# Side-chain edits to a helical minibinder against ribosomal protein uL11B

This site on large ribosomal subunit protein uL11B from Halalkalibacterium halodurans mixes nonpolar side chains with charged groups and exposed backbone. A binder has to cover the nonpolar surface while leaving the polar groups either in water or with a suitable partner.

Target sequence: MEKVIKQIVTINLEAGKANPAKVGKDLAPTGINLLGFCNQYNEMTKLQLGLVVPAKITIYEDRSFNVKLKTPPAAFLLKKYAGVEKGAAQPGKEVVGSITTQQLRTIAEIKLPDLNTTSIDRAMKIIAGTARNMGINIEDD

Starting minibinder, 64 residues: DSYLRRLQRALRESQRSLREAQRQLAAAGGRSPRLKRKIRFLHLELQLIRMQMAQQREVIAENQ

The two are predicted to dock like this:
């Protein structure tokens, strides 16, 4: 009745743009149907184009799989909100962009289920730490 | 569920911000790259919040 989990793989993919060439290195050794996964992922993320939406793939011993979408990486969201393409080459010495406290809170709310906390205040501190590591300042509205 | 309620609040706030940004862009004659970028991000933000709300509802249903 209950399937036995063989492995769990999480991969970062662009919404709607999965294909076997992009996922083959990570997923071919697992034995799952690569095209089937890509079609399912692309359908699940059809309305989220422009985002990186990680897929958590639970792979069972019979080579079936379950796909659960995760929140976009904090670094990706911070770059989009700050309007920058790259983080700082020397974090702490250069600033490449900024976001507001309200934007920080929204990012933290979106990321909350993937963070090791249930507190929005602590989540905001985690995301702010990531912003500092990228050279992105937090400014008041 | 308190997380779901916070997501609902965030959704309403993002929707309000989108309407305001759209009004501001119209007042600028459609000629603000900053406002166009903001509107694009607000559309993506709404999609993210709705996705998280759907996932949270599934978690609640699984826990019965």
């Amino acid at each position: 009745m209950e399937k036995v989990i063989k492995q769990i793989v999480t991969i970062n993919l662009e919404a709607g743009k999965a294909n076997p060439a992009k996922v083959g290195k990570d997923l071919a050794p697992t034995g799952i149907n690569l095209l089937g996964f890509c079609n399912q992922y692309n359908e699940m993320t059809k309305l989220q184009l422009g985002l990186v939406v990680p897929a958590k793939i639970t792979i069972y011993e019979d080579r079936s799989f379950n796909v659960k979408l995760k929140t976009p990486p904090a670094a990706f969201l911070l770059k989009k909100y700050a309007g920058v393409e790259k983080g700082a080459a020397q974090p702490g010495k250069e600033v490449v962009g900024s976001i507001t406290t309200q934007q920080l809170r929204t990012i933290a709310e979106i990321k909350l289920p993937d963070l090791n906390t249930t507190s929005i205040d602590r989540a905001m501190k985690i995301i702010a730490g990531t912003a500092r590591n990228m050279g992105i300042n937090i400014e008041d509205d | 569920d308190s997380y779901l309620r916070r997501l609902q609040r965030a959704l309403r706030e993002s929707q309000r911000s989108l309407r305001e940004a759209q009004r501001q862009l119209a007042a600028a004659g459609g000629r603000s790259p900053r406002l166009k970028r903001k509107i694009r991000f607000l559309h993506l933000e709404l999609q993210l919040i709705r996705m998280q709300m759907a996932q949270q509802r599934e978690v609640i249903a699984e826990n019965q």

All structures and outcomes here were computed, and none was confirmed by experiment. The starting design, for which no reliable binding pose was predicted, served as the first lead. Residues belong to the binder unless assigned to the target.

## E13R and F41L

Together, E13R and F41L were predicted to strengthen binding greatly. A defined pose appeared, in which R13 on helix 1 formed a salt bridge with target E109 and L41 on helix 2 lay against target Y81. Arginine may have relieved repulsion, and leucine may have fitted better than a rigid ring, but this variant could not separate the two. Both edits were carried forward.

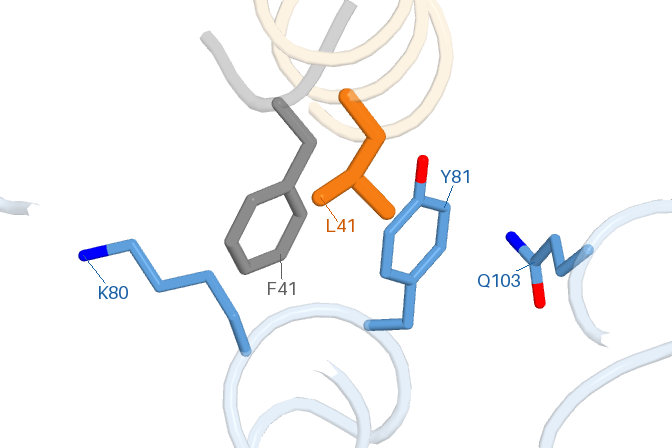
F41L near target K80, Y81 and Q103, with the old side chain gray, the new one orange and target residues blue. These views use one predicted model apiece and draw its polar contacts as dashes; the discussion ignores those that don't recur across predictions.

## E45T

Set against the current lead, E45T showed superior predicted binding. Like the glutamate, threonine on helix 2 hydrogen-bonded to target Y81 and rested on target T106, while L44 and L48 gained contact with that tyrosine. A shorter, neutral side chain probably let the helix settle closer. The edit was kept.

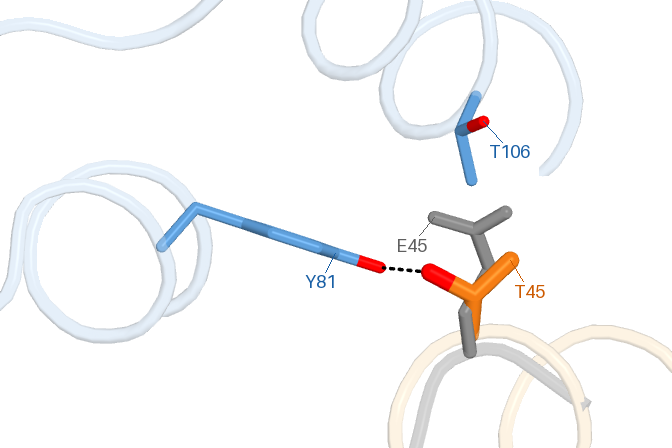
E45T beside target Y81 and T106.

## Y3R and R6L

The computed binding call for Y3R with R6L was a loss. On helix 1, R3 retained the tyrosine's hydrogen bonds to the backbone of target E109 and I110 but lost its contact with target L112. L6 removed a positive charge near target R105 but no longer reached target I120. Thinner nonpolar packing may have been the cost, and neither edit was kept.

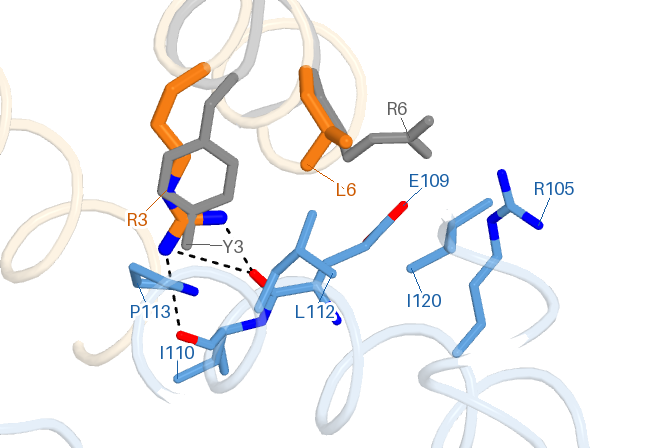
Y3R and R6L with target R105, E109, I110, L112, P113 and I120.

## A10R and R13E

Placed in the current lead, A10R and R13E seemed inconsequential for modelled binding. A10 had only grazed target E109, whereas R10 formed the salt bridge that position 13 gave up. The charge pairing had moved about one helical turn, possibly offsetting any loss. The lead stood.

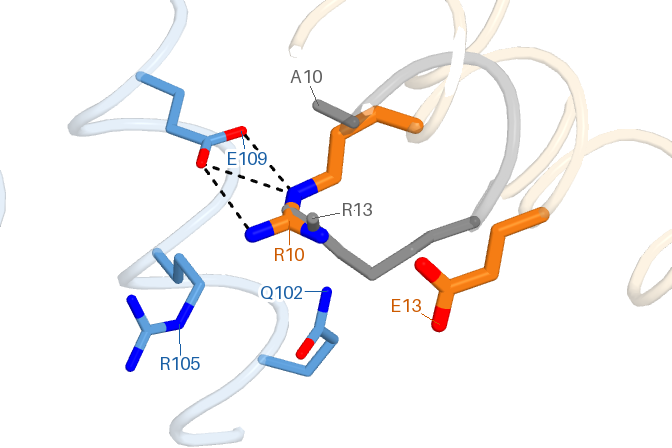
A10R and R13E near target Q102, R105 and E109.

## Q52I

Q52I was predicted to leave binding about the same. The helix 2 glutamine had brushed target T71, I110 and P113, and isoleucine packed more firmly on the first two. Y3 meanwhile lost its hydrogen bond to the backbone of target I110, so gains and losses may have cancelled. The edit was set aside.

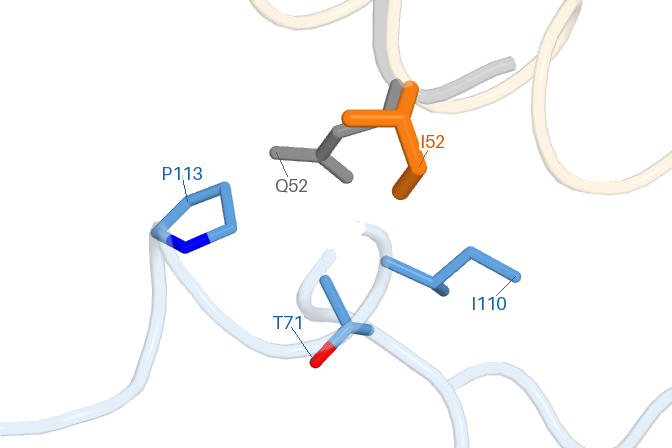
Q52I among target T71, I110 and P113.

## Y3T and T45D

Compared with the current lead, the variant carrying Y3T and T45D was inferior in predicted binding. T3 lost the tyrosine's hold on target E109, I110, L112 and P113, while D45 hydrogen-bonded to both target Y81 and T106. Either the shorter reach at position 3 or the cost of burying a charge at 45 could have been responsible. Both were dropped.

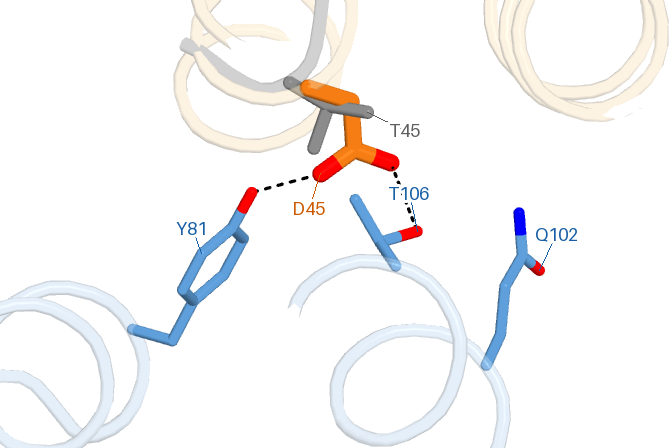
T45D with target Y81, Q102 and T106.

## Q55I

For Q55I, the computed binding call was a gain. Glutamine, late in helix 2, had scarcely met target L69, whereas isoleucine lay against target K70, whose methylene chain offers nonpolar surface. L48 also reached target P72, and M51 shifted from target Q48 to target V53 and T71, suggesting a better-seated helix. This variant became the current lead.

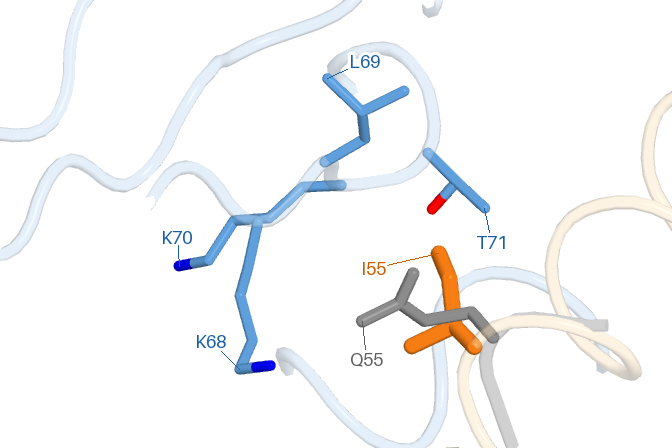
Q55I alongside target K68, L69, K70 and T71.

## R13E

On its own, R13E appeared to make little difference to modelled binding. The salt bridge to target E109 vanished, and glutamate found no lasting partner. The bridge therefore looked dispensable, which pointed indirectly to F41L as the main source of the first gain. The lead retained R13.

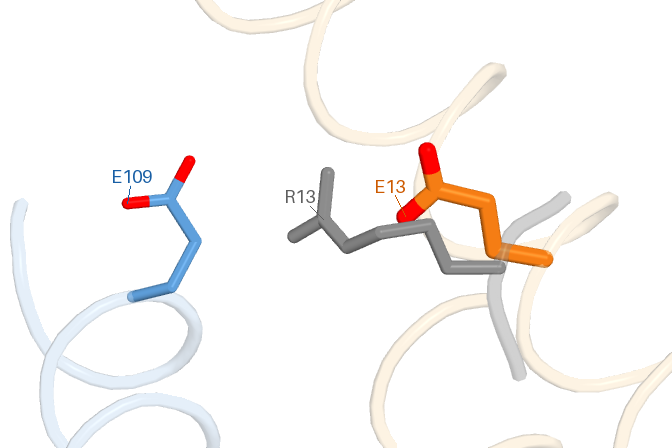
R13E opposite target E109.

## T45F

T45F was expected to weaken binding severely. Threonine had fitted against target Y81 and T106, but with phenylalanine no reliable pose remained. The ring lacked a group to replace the hydroxyl's hydrogen bond and was probably too large for the space. It was rejected.

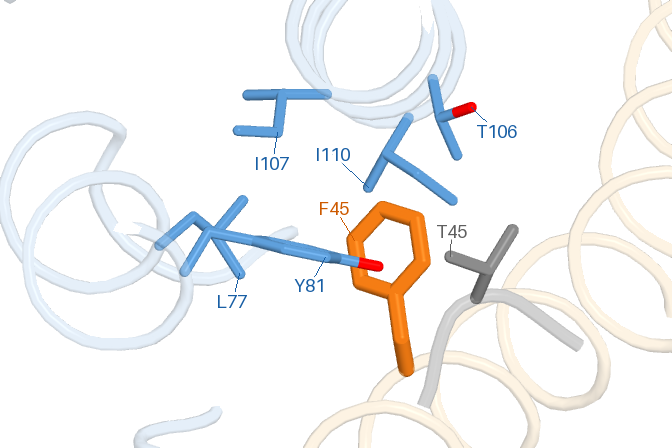
T45F with target L77, Y81, T106, I107 and I110.

## Q52L and E62L

Against the current lead, Q52L with E62L was far inferior in predicted binding. In the lead, Q52 hydrogen-bonded to the backbone of target I110, and E62, near the end of helix 2, formed a salt bridge with target K68. Leucine could make neither interaction, and the pose became uncertain, leaving no contacts to show which edit mattered more. Neither was kept.

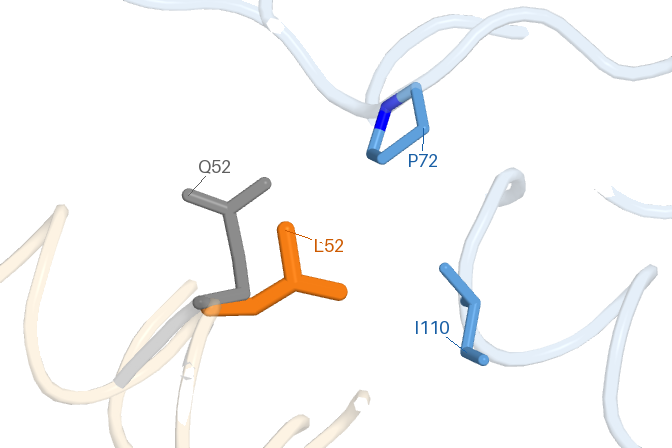
Q52L near target P72 and I110, with the old binder laid onto the new pose.

## T45S

The computed binding call for T45S was a gain. Serine kept the hydrogen bond to target Y81 and gave up contact with target T106, which I49 picked up. Q52 switched its hydrogen bond from target I110 to target T71. As the earlier variants at 45 had suggested, a small, neutral hydroxyl seemed to suit this spot. S45 entered the lead.

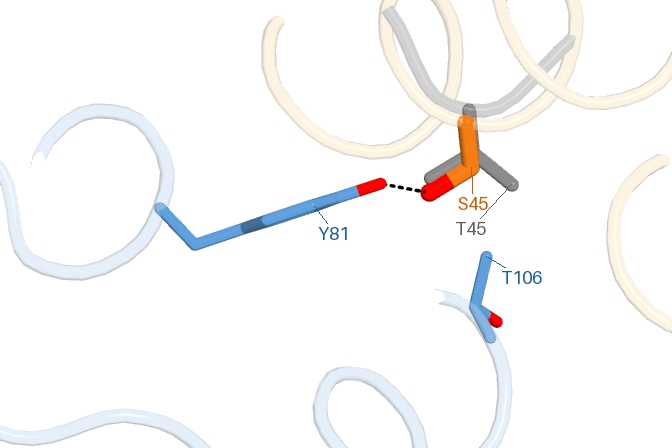
T45S beside target Y81 and T106.

## R6I

In the current lead, R6I seemed neutral for modelled binding. Isoleucine lay against target E109 and I120 as arginine had, without placing a like charge near target R105. Arginine's hydrocarbon stem may thus have mattered more than its charge. R6 stayed.

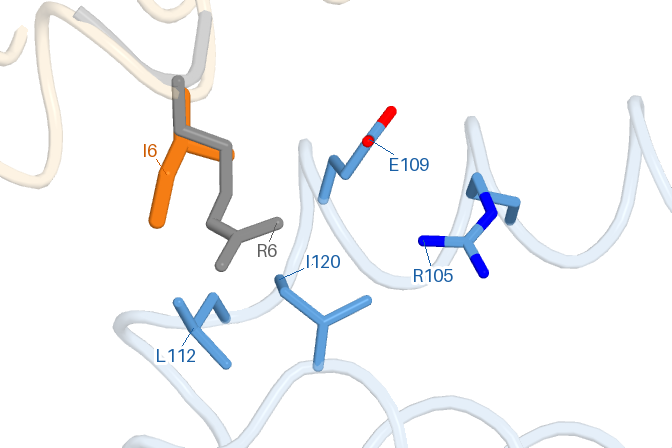
R6I with target R105, E109, L112 and I120.

## R6W and Q47S

R6W with Q47S was predicted to weaken binding. Tryptophan hydrogen-bonded to target E109 but lost contact with target I120. On helix 2, serine was apparently too short to maintain glutamine's hydrogen bond to the backbone of target L47. Either loss could have contributed, and both edits were discarded.

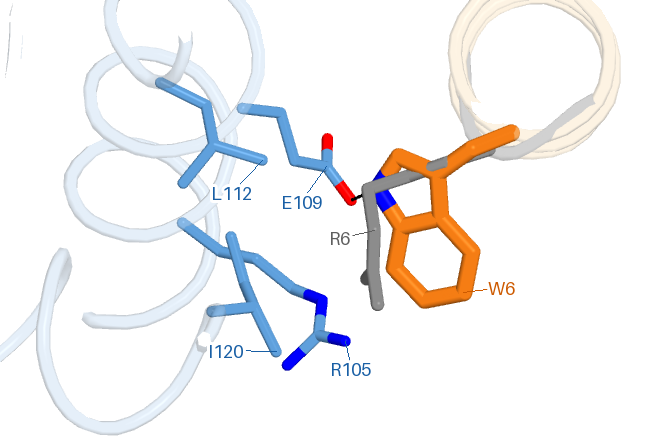
R6W with target R105, E109, L112 and I120.

## E62Q

Set beside the current lead, E62Q was slightly inferior in predicted binding. The salt bridge to target K68 dwindled to a glancing contact. Because glutamine is close to glutamate in size, this suggested a modest contribution from the charge. E62 was retained.

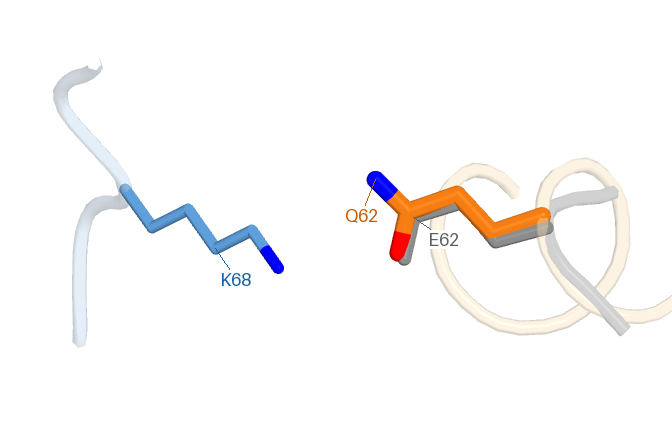
E62Q next to target K68.

## Y3H

For Y3H, the computed binding call was essentially no change. Histidine lost the hydrogen bonds to the backbone of target E109 and I110 but still covered target L112 and P113. Ring packing therefore seemed the more useful part of tyrosine's role, although a regained bond from Q52 to target I110 may have compensated. Y3 stayed.

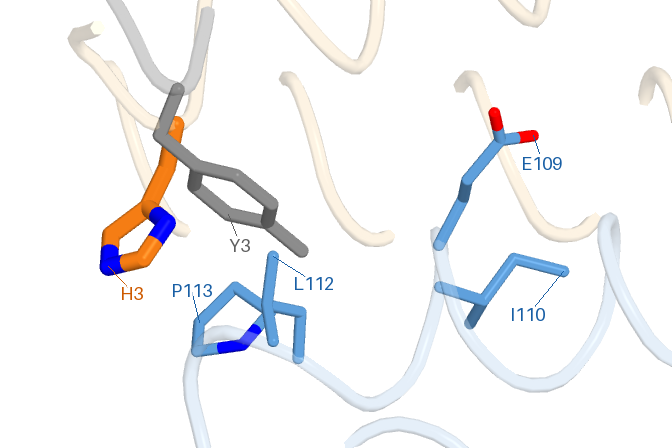
Y3H near target E109, I110, L112 and P113.

## R6V and L48F

R6V and L48F together appeared strongly unfavorable to modelled binding. L48, in the middle of helix 2, had nestled among target P72, L77, Y81 and I110. Phenylalanine left the proline and reached target L51 and F76, while valine lost target I120. Y3 and L44 also shed contacts, so the larger ring may have displaced the binder, though its effect was not isolated. Both edits were rejected.

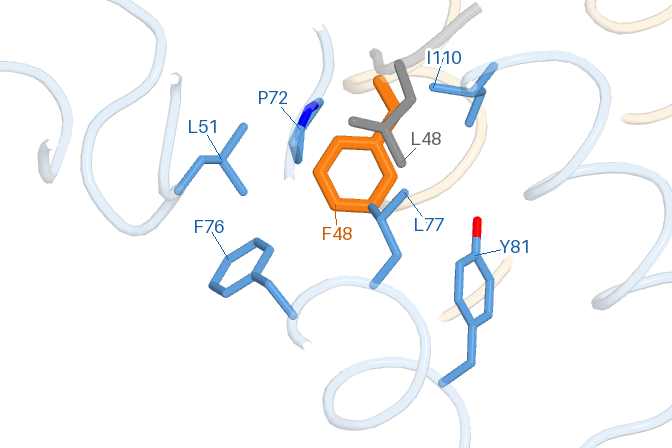
L48F among target L51, P72, F76, L77, Y81 and I110.

## I55K and E62Q

I55K with E62Q was expected to weaken binding. Lysine traded isoleucine's packing against target K70 for a hydrogen bond to the backbone of target L69, and Q62 lost hold of target K68. The drop exceeded that for E62Q alone, suggesting that a positive charge was a poor substitute for isoleucine beside these lysines. The lead was unchanged.

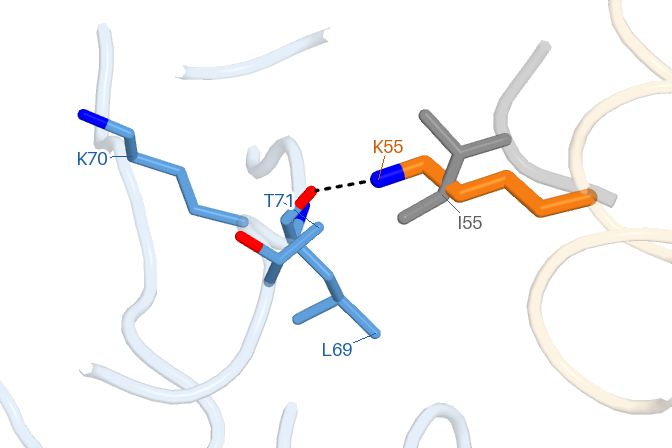
I55K alongside target L69, K70 and T71.

## What this target wants from a binder

The best design overall carried E13R, F41L, E45S and Q55I. It had a confidently modelled interface and was predicted to bind far better than the start.

Final sequence: DSYLRRLQRALRRSQRSLREAQRQLAAAGGRSPRLKRKIRLLHLSLQLIRMQMAIQREVIAENQ

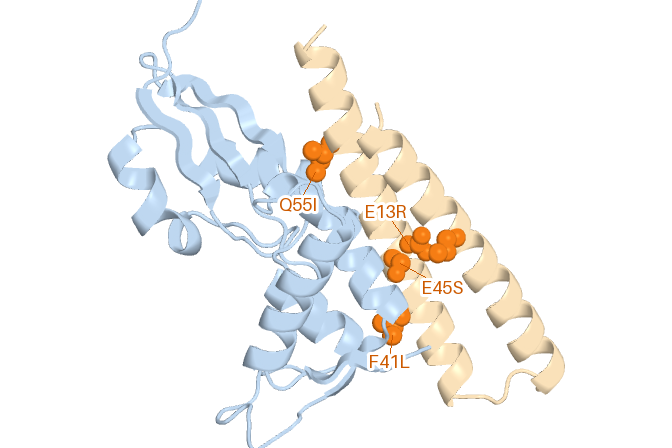
The final complex, with the target pale blue, the binder pale orange and side chains that differ from the start as orange spheres.

The predictions favored an interface built on helix 2, with leucines at 41, 44 and 48 gathered around target Y81 and a small hydroxyl at 45, preferably serine, hydrogen-bonding to it. Farther along, they favored isoleucine at 55 against target K70 and, modestly, an acid at 62 facing target K68. Position 52 accepted glutamine or isoleucine.

On helix 1, they favored a ring at 3 over target L112 and P113, and a side chain at 6 that reached target I120, as arginine and isoleucine did. The charge at 13 mattered little.

The clearest thing to avoid was bulk at 45. Aspartate at 45, phenylalanine at 48, lysine at 55 and paired leucines at 52 and 62 also looked unfavorable, though that evidence came only from combined edits.